# Design review: a nanobody against F420-dependent NADP reductase

The nanobody covers a patch of helices, loops and strands on the F420-dependent NADP reductase of Methanothermobacter marburgensis. This surface mixes acidic and basic side chains with small polar and aliphatic ones. Every structure and outcome here is computed, and none is measured.

Target sequence: MKIAVLGGTGDQGLGLALRLALAGEEVIIGSRDAEKAVSAAQKVLEIAERDDLKVKGATNAEAAEEAEVAILTVPLQAQMATLGSVKEAIKGKVLIDATVPIDSCLGGSAVRYIDLWDGSAAERAARFLEDQGTRVAAAFNNISASALLDITGPVDCDCLIASDHRDALDLASELAEKIDGVRAIDCGGLENARVIEKITPLLINLNIKNRIRNAGIRITNLPE

Starting nanobody: QVQLQESGGGLVQPGGSLRLSCAASGFPFGDYDMYWVRQAPEKGLEWVSTISAGGLITYYKDSVKGRFTVSRDNAKNTLYLQMNSLKPEDAAQYYCAAENNFSEDDEDYRGQGTQVTVSS

Structure prediction before any mutation:
Amino acid sequence: MKIAVLGGTGDQGLGLALRLALAGEEVIIGSRDAEKAVSAAQKVLEIAERDDLKVKGATNAEAAEEAEVAILTVPLQAQMATLGSVKEAIKGKVLIDATVPIDSCLGGSAVRYIDLWDGSAAERAARFLEDQGTRVAAAFNNISASALLDITGPVDCDCLIASDHRDALDLASELAEKIDGVRAIDCGGLENARVIEKITPLLINLNIKNRIRNAGIRITNLPE
Amino acid sequence: QVQLQESGGGLVQPGGSLRLSCAASGFPFGDYDMYWVRQAPEKGLEWVSTISAGGLITYYKDSVKGRFTVSRDNAKNTLYLQMNSLKPEDAAQYYCAAENNFSEDDEDYRGQGTQVTVSS
């Protein structure tokens, strides 16, 4: 399927674009700057050491318009401006929100969760898009960018997914399962994004404490 | 207030090395892609290098690839540019910049610059 990765030139977005392209999906990397997006698409081909992957770059609006589904990978500060620029393009589509409301002003450590009136970044996105028919899922918030970019091995992390819409949940689950080593976990309604989004700063603190870059989470004892 | 302060410029001979630093404050540095631009006399701004917010991905202008290394230390809110094998065409005022994605109308943050001079 055609997948837009909005703001996909950063660490998380490029990692997701790489893994989905390796799984055979057609990926359109979005950015405010189309030339930066094209450079990011080329970086995916370089990392994969392949020239046959279906990956290209465009502006966020162009990527969102062409794609069947959009994944939002921008930082919190850019969430609303990015959604505004693509709002018409994602009308009636699924949006997967990987945004985490954190503040890294303490020397680059992502140690502070930002409380939002909406409850979570994903709920804020859903409220903004409410009358557009856009169905929102929270997903990929808890998956290490360095693990995604290291294609020499599988990603050792469950993907926790929340949505109020069955089709958004199923689509996010399908994409998560395309990433080698990742298992999709249905966490229920979108309100659960409030917990899911907080896992990211927990994992970042564990990375710092243990001098690693790829802490992840596994949910044990779930039925198959 | 946002501040970006470059340092480490100076005079070097061709083939020499310099390490530029950029101290950042007033914004969440670790959330921003950071880049270096340079301006030679009577020329426009020229992009040199970009590093992603988490530091995992770097991009370089072709003419500096293999000679320059961009890096960042998010714990110290500092961006670096290691410049090796300097050539006369690298002489310029070098600026540290942060890509501002907060609003469509917001301009990028940019420092006052540090001068690099390459001469025999």

Numbering runs sequentially along each chain and follows no antibody scheme. Each design is made from the baseline, the best design so far.

## CDR2 beside the target's leucines

The first design carries I57L, and predicted affinity is about the same. Binder Ile57 rests against target Asp11, Leu14, Lys43 and Leu149, while leucine keeps only the two leucine contacts. Changes elsewhere, including a new backbone hydrogen bond from binder Gly54 to target Arg213, may offset the losses. The baseline stands.

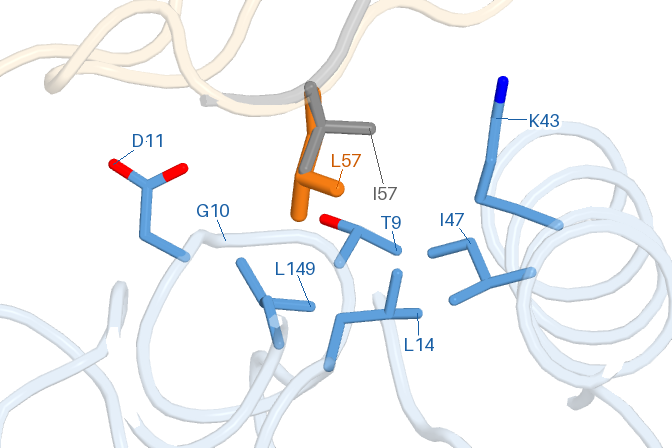
I57L is shown with the old side chain gray, the new one orange and target residues, including Asp11, Leu14, Lys43 and Leu149, blue. Each close-up shows one of several predicted models, with close polar atoms joined by dashes; the discussion ignores those that don't recur across predictions.

## CDR3 near target Arg32 and Lys36

The N101R design's predicted engagement with the target remains steady. Binder Asn101 hydrogen-bonds to target Arg32 and touches Ala78, whereas arginine lies against target Pro75 and Gln77. This looks like an even trade, and the edit is not kept.

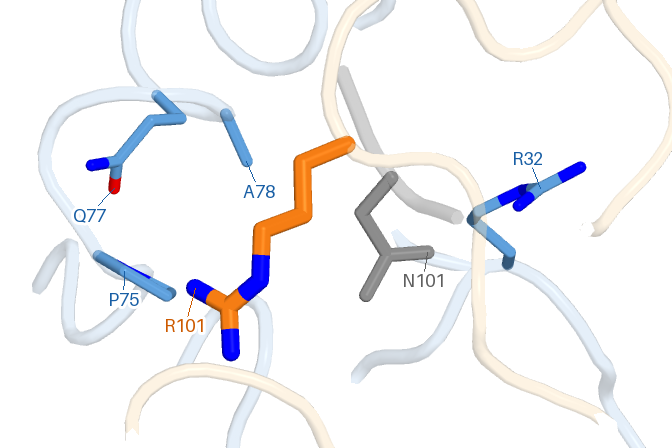
N101R is shown with target Arg32, Pro75, Gln77 and Ala78.

Together, E99Q and N101G are expected to leave the complex about as strong as the baseline. Binder Glu99 gives up its salt bridge to target Lys36, position 101 loses its hydrogen bond to target Arg32, and both new residues only graze the surface. New contacts from binder Pro28 to target Ser104 and Leu106 may compensate. Neither edit carries forward.

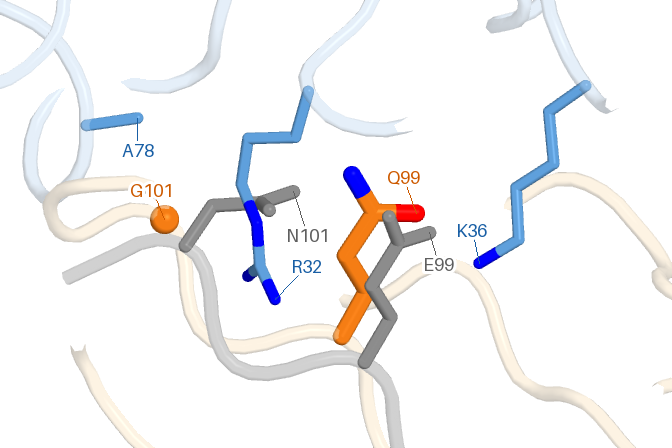
E99Q and N101G are shown with target Arg32, Lys36 and Ala78.

## CDR2 around target Leu149

The predicted outcome of I57V is a gain in binding. Valine stays against target Leu14 and Lys43 but drops isoleucine's contacts with target Asp11 and Leu149. No contact is added to explain the gain, though the shorter side chain may fit more easily than isoleucine or leucine. This design becomes the baseline.

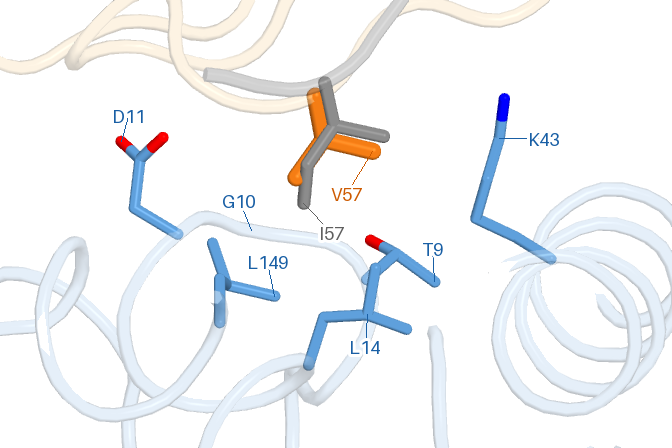
I57V is shown with target Asp11, Leu14, Lys43 and Leu149.

L56Y is predicted to leave the nanobody binding about as tightly. Tyrosine keeps the backbone hydrogen bond to target Asp11 and the packing against Asp11, Ser146 and Arg213, but loses target Ala145 and Leu149. The ring seems an adequate substitute with no advantage, so binder Leu56 stays.

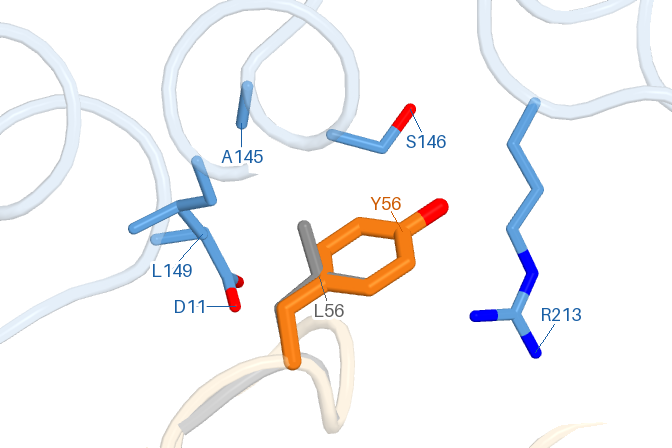
L56Y is shown with target Asp11, Ala145, Ser146, Leu149 and Arg213.

## CDR1 at target Asp103, CDR2 at target Lys43

The design with D31M and T58W, modelled in complex, is seemingly a stronger binder. Binder Asp31 hydrogen-bonds to target Ser104 but sits near the like charge of target Asp103. Methionine removes that charge, lies along target Ile102, Asp103 and Ser104, and makes a backbone hydrogen bond to target Gln77. Binder position 58 keeps its backbone bond to target Lys43. Relief of repulsion is a plausible reason, although neither edit is tested alone. Both enter the baseline.

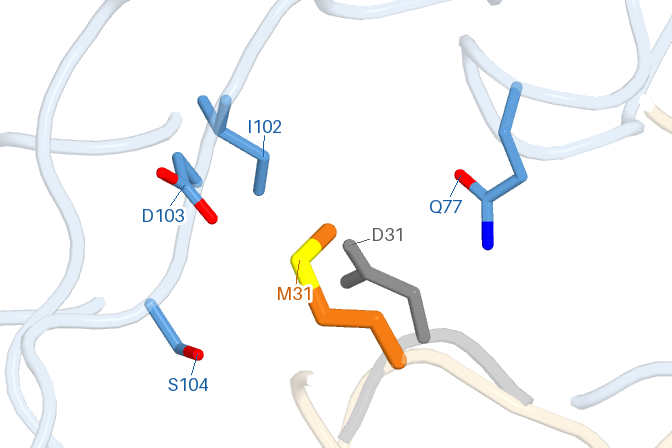
D31M is shown with target Gln77, Ile102, Asp103 and Ser104.

## The target loops at Gly10 and Arg32

With T50W and S52R, predicted affinity worsens sharply. In the baseline, binder Thr50 touches target Lys36, and binder Ser52 sits against target Gly10 while hydrogen-bonding to Asp11. The edited nanobody cannot be placed reliably, so its contacts are unknown. There may be too little room for such large side chains, and both edits are dropped.

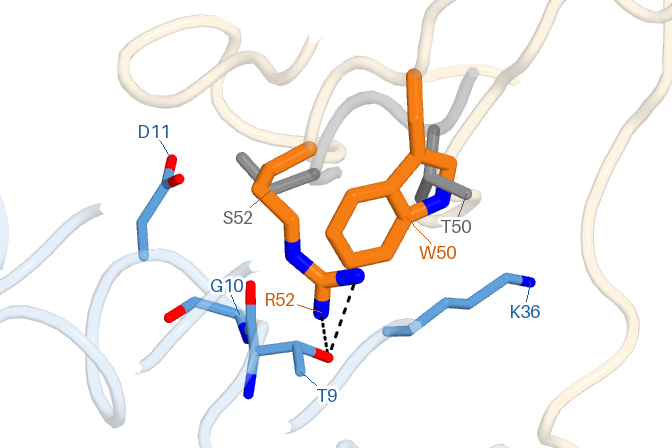
T50W and S52R are shown with target Thr9, Gly10, Asp11 and Lys36.

With N101D and D108K, the design's modelled engagement fades. Target Arg32 loses both a hydrogen bond from binder Asn101 and a salt bridge from binder Asp108, and neither replacement finds a lasting contact. Reversing a charge that faces arginine is a plausible cost, particularly as earlier edits at binder position 101 are tolerated, but the pair is not separated. The baseline is unchanged.

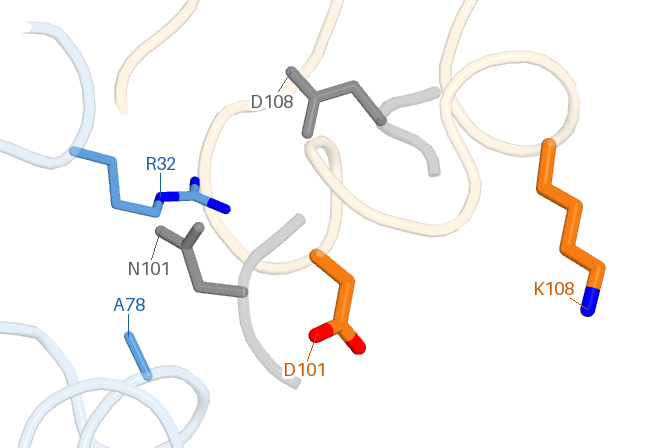
N101D and D108K are shown with target Arg32 and Ala78.

S52H and A53H together are expected to weaken the complex greatly. They replace binder Ser52, which bonds to target Asp11, and binder Ala53, which only brushes it. No dependable binding arrangement emerges, and the edits are discarded. Both designs that enlarge Ser52 behave this way, which suggests crowding, though each carries a second edit.

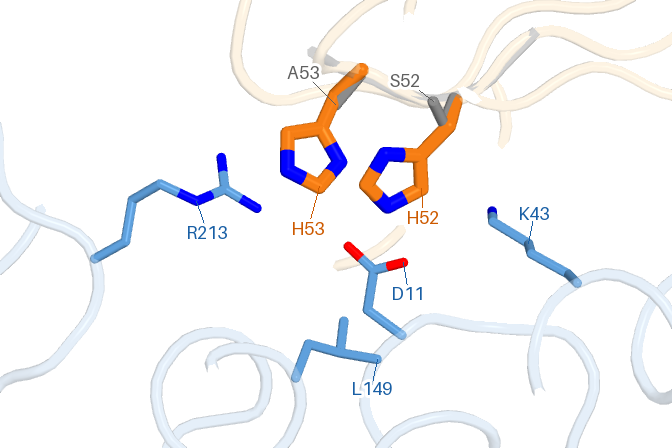
S52H and A53H are shown with the old binder laid onto the new pose, beside target Asp11, Lys43, Leu149 and Arg213.

## Target Gln77 and the strand residues around Ser104

The computed outcome of M31F with F102Y is a slight gain in binding. Binder Phe31 keeps methionine's contacts with target Asp103 and Ser104 and reaches Val111, while losing target Ile102 and the backbone bond to Gln77. Binder Tyr102 only skims target Gln77, where phenylalanine packs. The nonpolar contact between ring and valine may help, but the credit belongs to the pair, and both join the baseline.

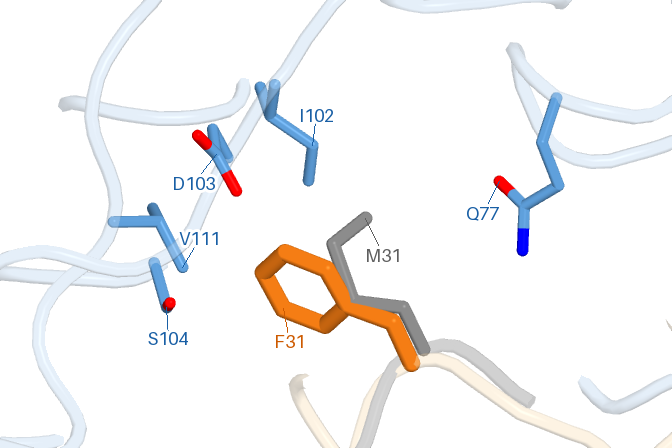
M31F is shown with target Gln77, Ile102, Asp103, Ser104 and Val111.

F31K with W58S is predicted to leave the nanobody binding far less tightly. Binder Lys31 gains a salt bridge to target Asp103 and a hydrogen bond to the backbone of Ile102, but loses target Val111. Binder Ser58 retains the backbone bond to target Lys43. These contacts do not explain so large a loss, though charged groups pay a price for shedding water that a salt bridge may not repay. Neither edit is kept.

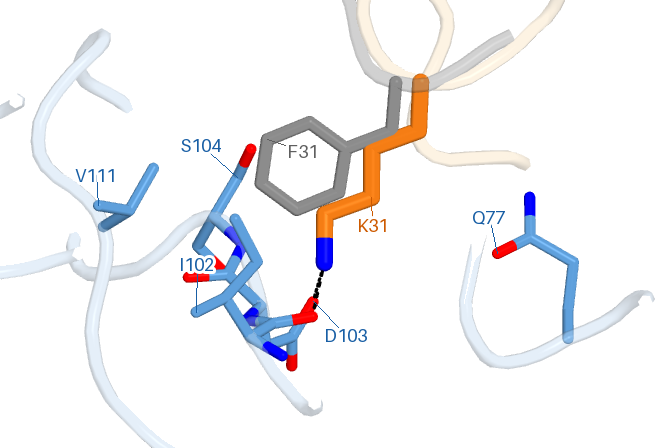
F31K is shown with target Gln77, Ile102, Asp103, Ser104 and Val111.

Modelled with the target, the design carrying W58Y and Y102N appears to be a weaker binder. Binder Tyr58 keeps the backbone bond to target Lys43, and binder Asn102, like the tyrosine before it, hardly reaches target Gln77. The cost may be indirect, since binder Phe31 loses target Ser104 and Val111, and binder Trp47 loses target Glu35. The baseline holds.

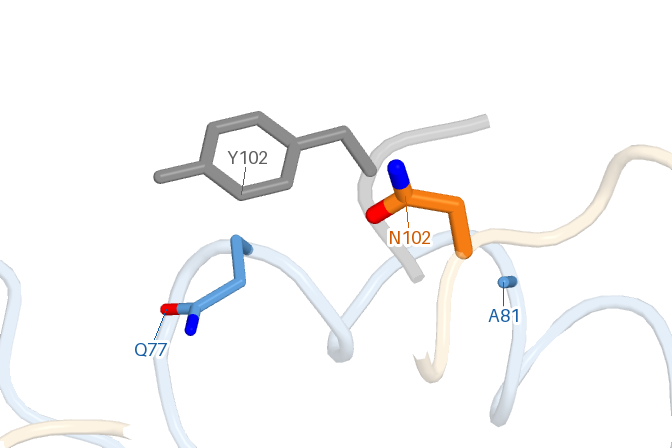
Y102N is shown with target Gln77 and Ala81.

## The CDR2 and CDR1 contact patches

With L56G, predicted affinity falls steeply. Glycine preserves the backbone hydrogen bond to target Asp11 but has no side chain to cover target Asp11, Ala145, Ser146 and Leu149. Since tyrosine is tolerated here, the position appears to need bulk, and glycine may also loosen the loop. Binder Leu56 is retained.

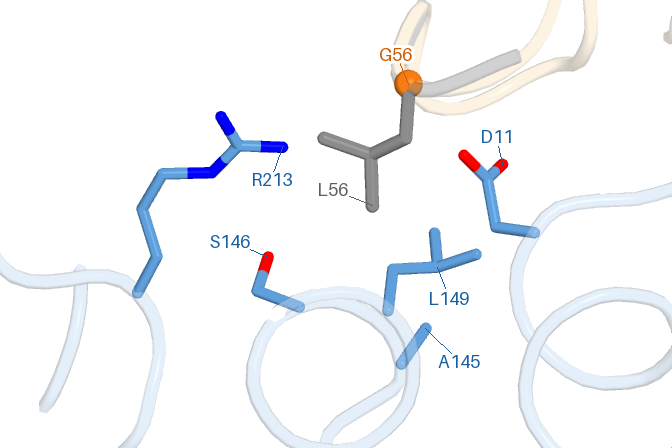
L56G is shown with target Asp11, Ala145, Ser146, Leu149 and Arg213.

With F31N and V57I, computed engagement fades markedly. Binder Asn31 offers a hydrogen bond to target Ser104 in place of the ring's packing against Asp103, Ser104 and Val111. Binder Ile57 touches target Leu14 and Leu149, as valine does in this baseline, but nearby binder Thr50 and Ser52 lose their packing. Both edits may contribute, given the earlier preference for valine, and neither carries forward.

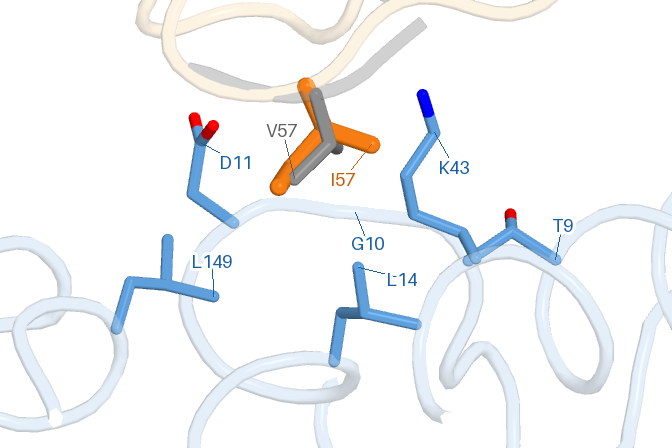
V57I is shown with target Gly10, Asp11, Leu14, Lys43 and Leu149.

P28Y is expected to weaken the complex. Binder Pro28 scarcely meets target Ser104, whereas tyrosine lies along target Gly107, Gly108 and Ser109 and hydrogen-bonds to the Gly107 backbone. Meanwhile, binder Phe31 exchanges target Asp103 and Val111 for Ser109 and Ala110. That shift, or the loss of proline's rigidity, may outweigh the new contacts. The edit is set aside.

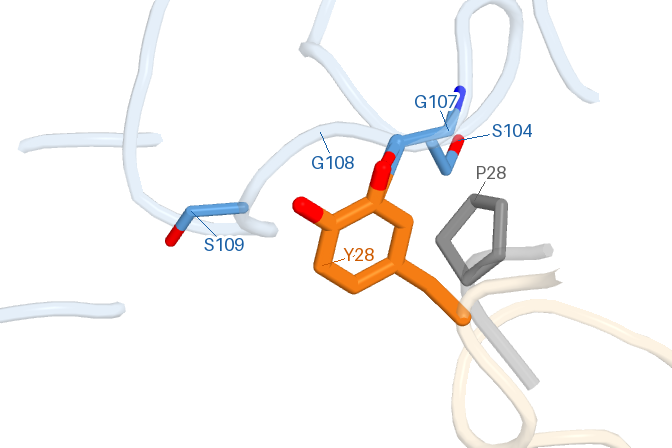
P28Y is shown with target Ser104, Gly107, Gly108 and Ser109.

## The whole interface

The best design is the baseline formed by adding M31F and F102Y. It differs from the start by D31F, I57V, T58W and F102Y and is predicted to bind far better, with moderate confidence in the modelled interface.

Final nanobody: QVQLQESGGGLVQPGGSLRLSCAASGFPFGFYDMYWVRQAPEKGLEWVSTISAGGLVWYYKDSVKGRFTVSRDNAKNTLYLQMNSLKPEDAAQYYCAAENNYSEDDEDYRGQGTQVTVSS

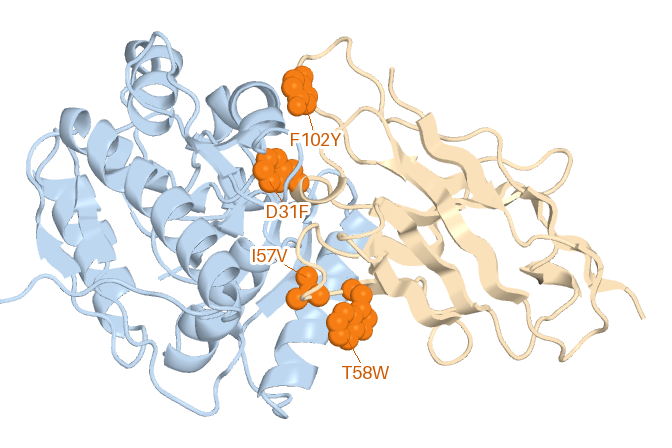
The final complex is shown with the target pale blue, the binder pale orange and side chains that differ from the start as orange spheres.

The predictions favor an interface built around CDR2. Binder position 56 needs a substantial side chain, leucine or tyrosine, against target Asp11 and Ser146, while position 57 does best with valine beside target Leu14. Binder Ser52 is best kept small and able to hydrogen-bond to target Asp11. In CDR1, the favored designs have phenylalanine or methionine at position 31, against target Asp103 and Ser104. They also have tryptophan at binder position 58, although its contact is through the backbone, and the evidence at positions 31, 52 and 58 comes from paired edits.

The final model also lays binder Tyr59 along the target helix from Lys36 to Lys43 and pairs opposite charges. Binder Asp108 and Glu99 meet target Arg32 and Lys36, and binder Lys61 and Lys65 meet target Glu35 and Glu46, respectively. None of these is tested alone.

On the binder, the predictions argue against glycine at 56 and tyrosine at 28. They also disfavor combinations that add bulk at 50, 52 and 53, put a charged or polar side chain at 31, or reverse the charge at 108. Overall, they favor well-fitted nonpolar packing, and an added hydrogen bond or salt bridge does not reliably make up for disturbing it.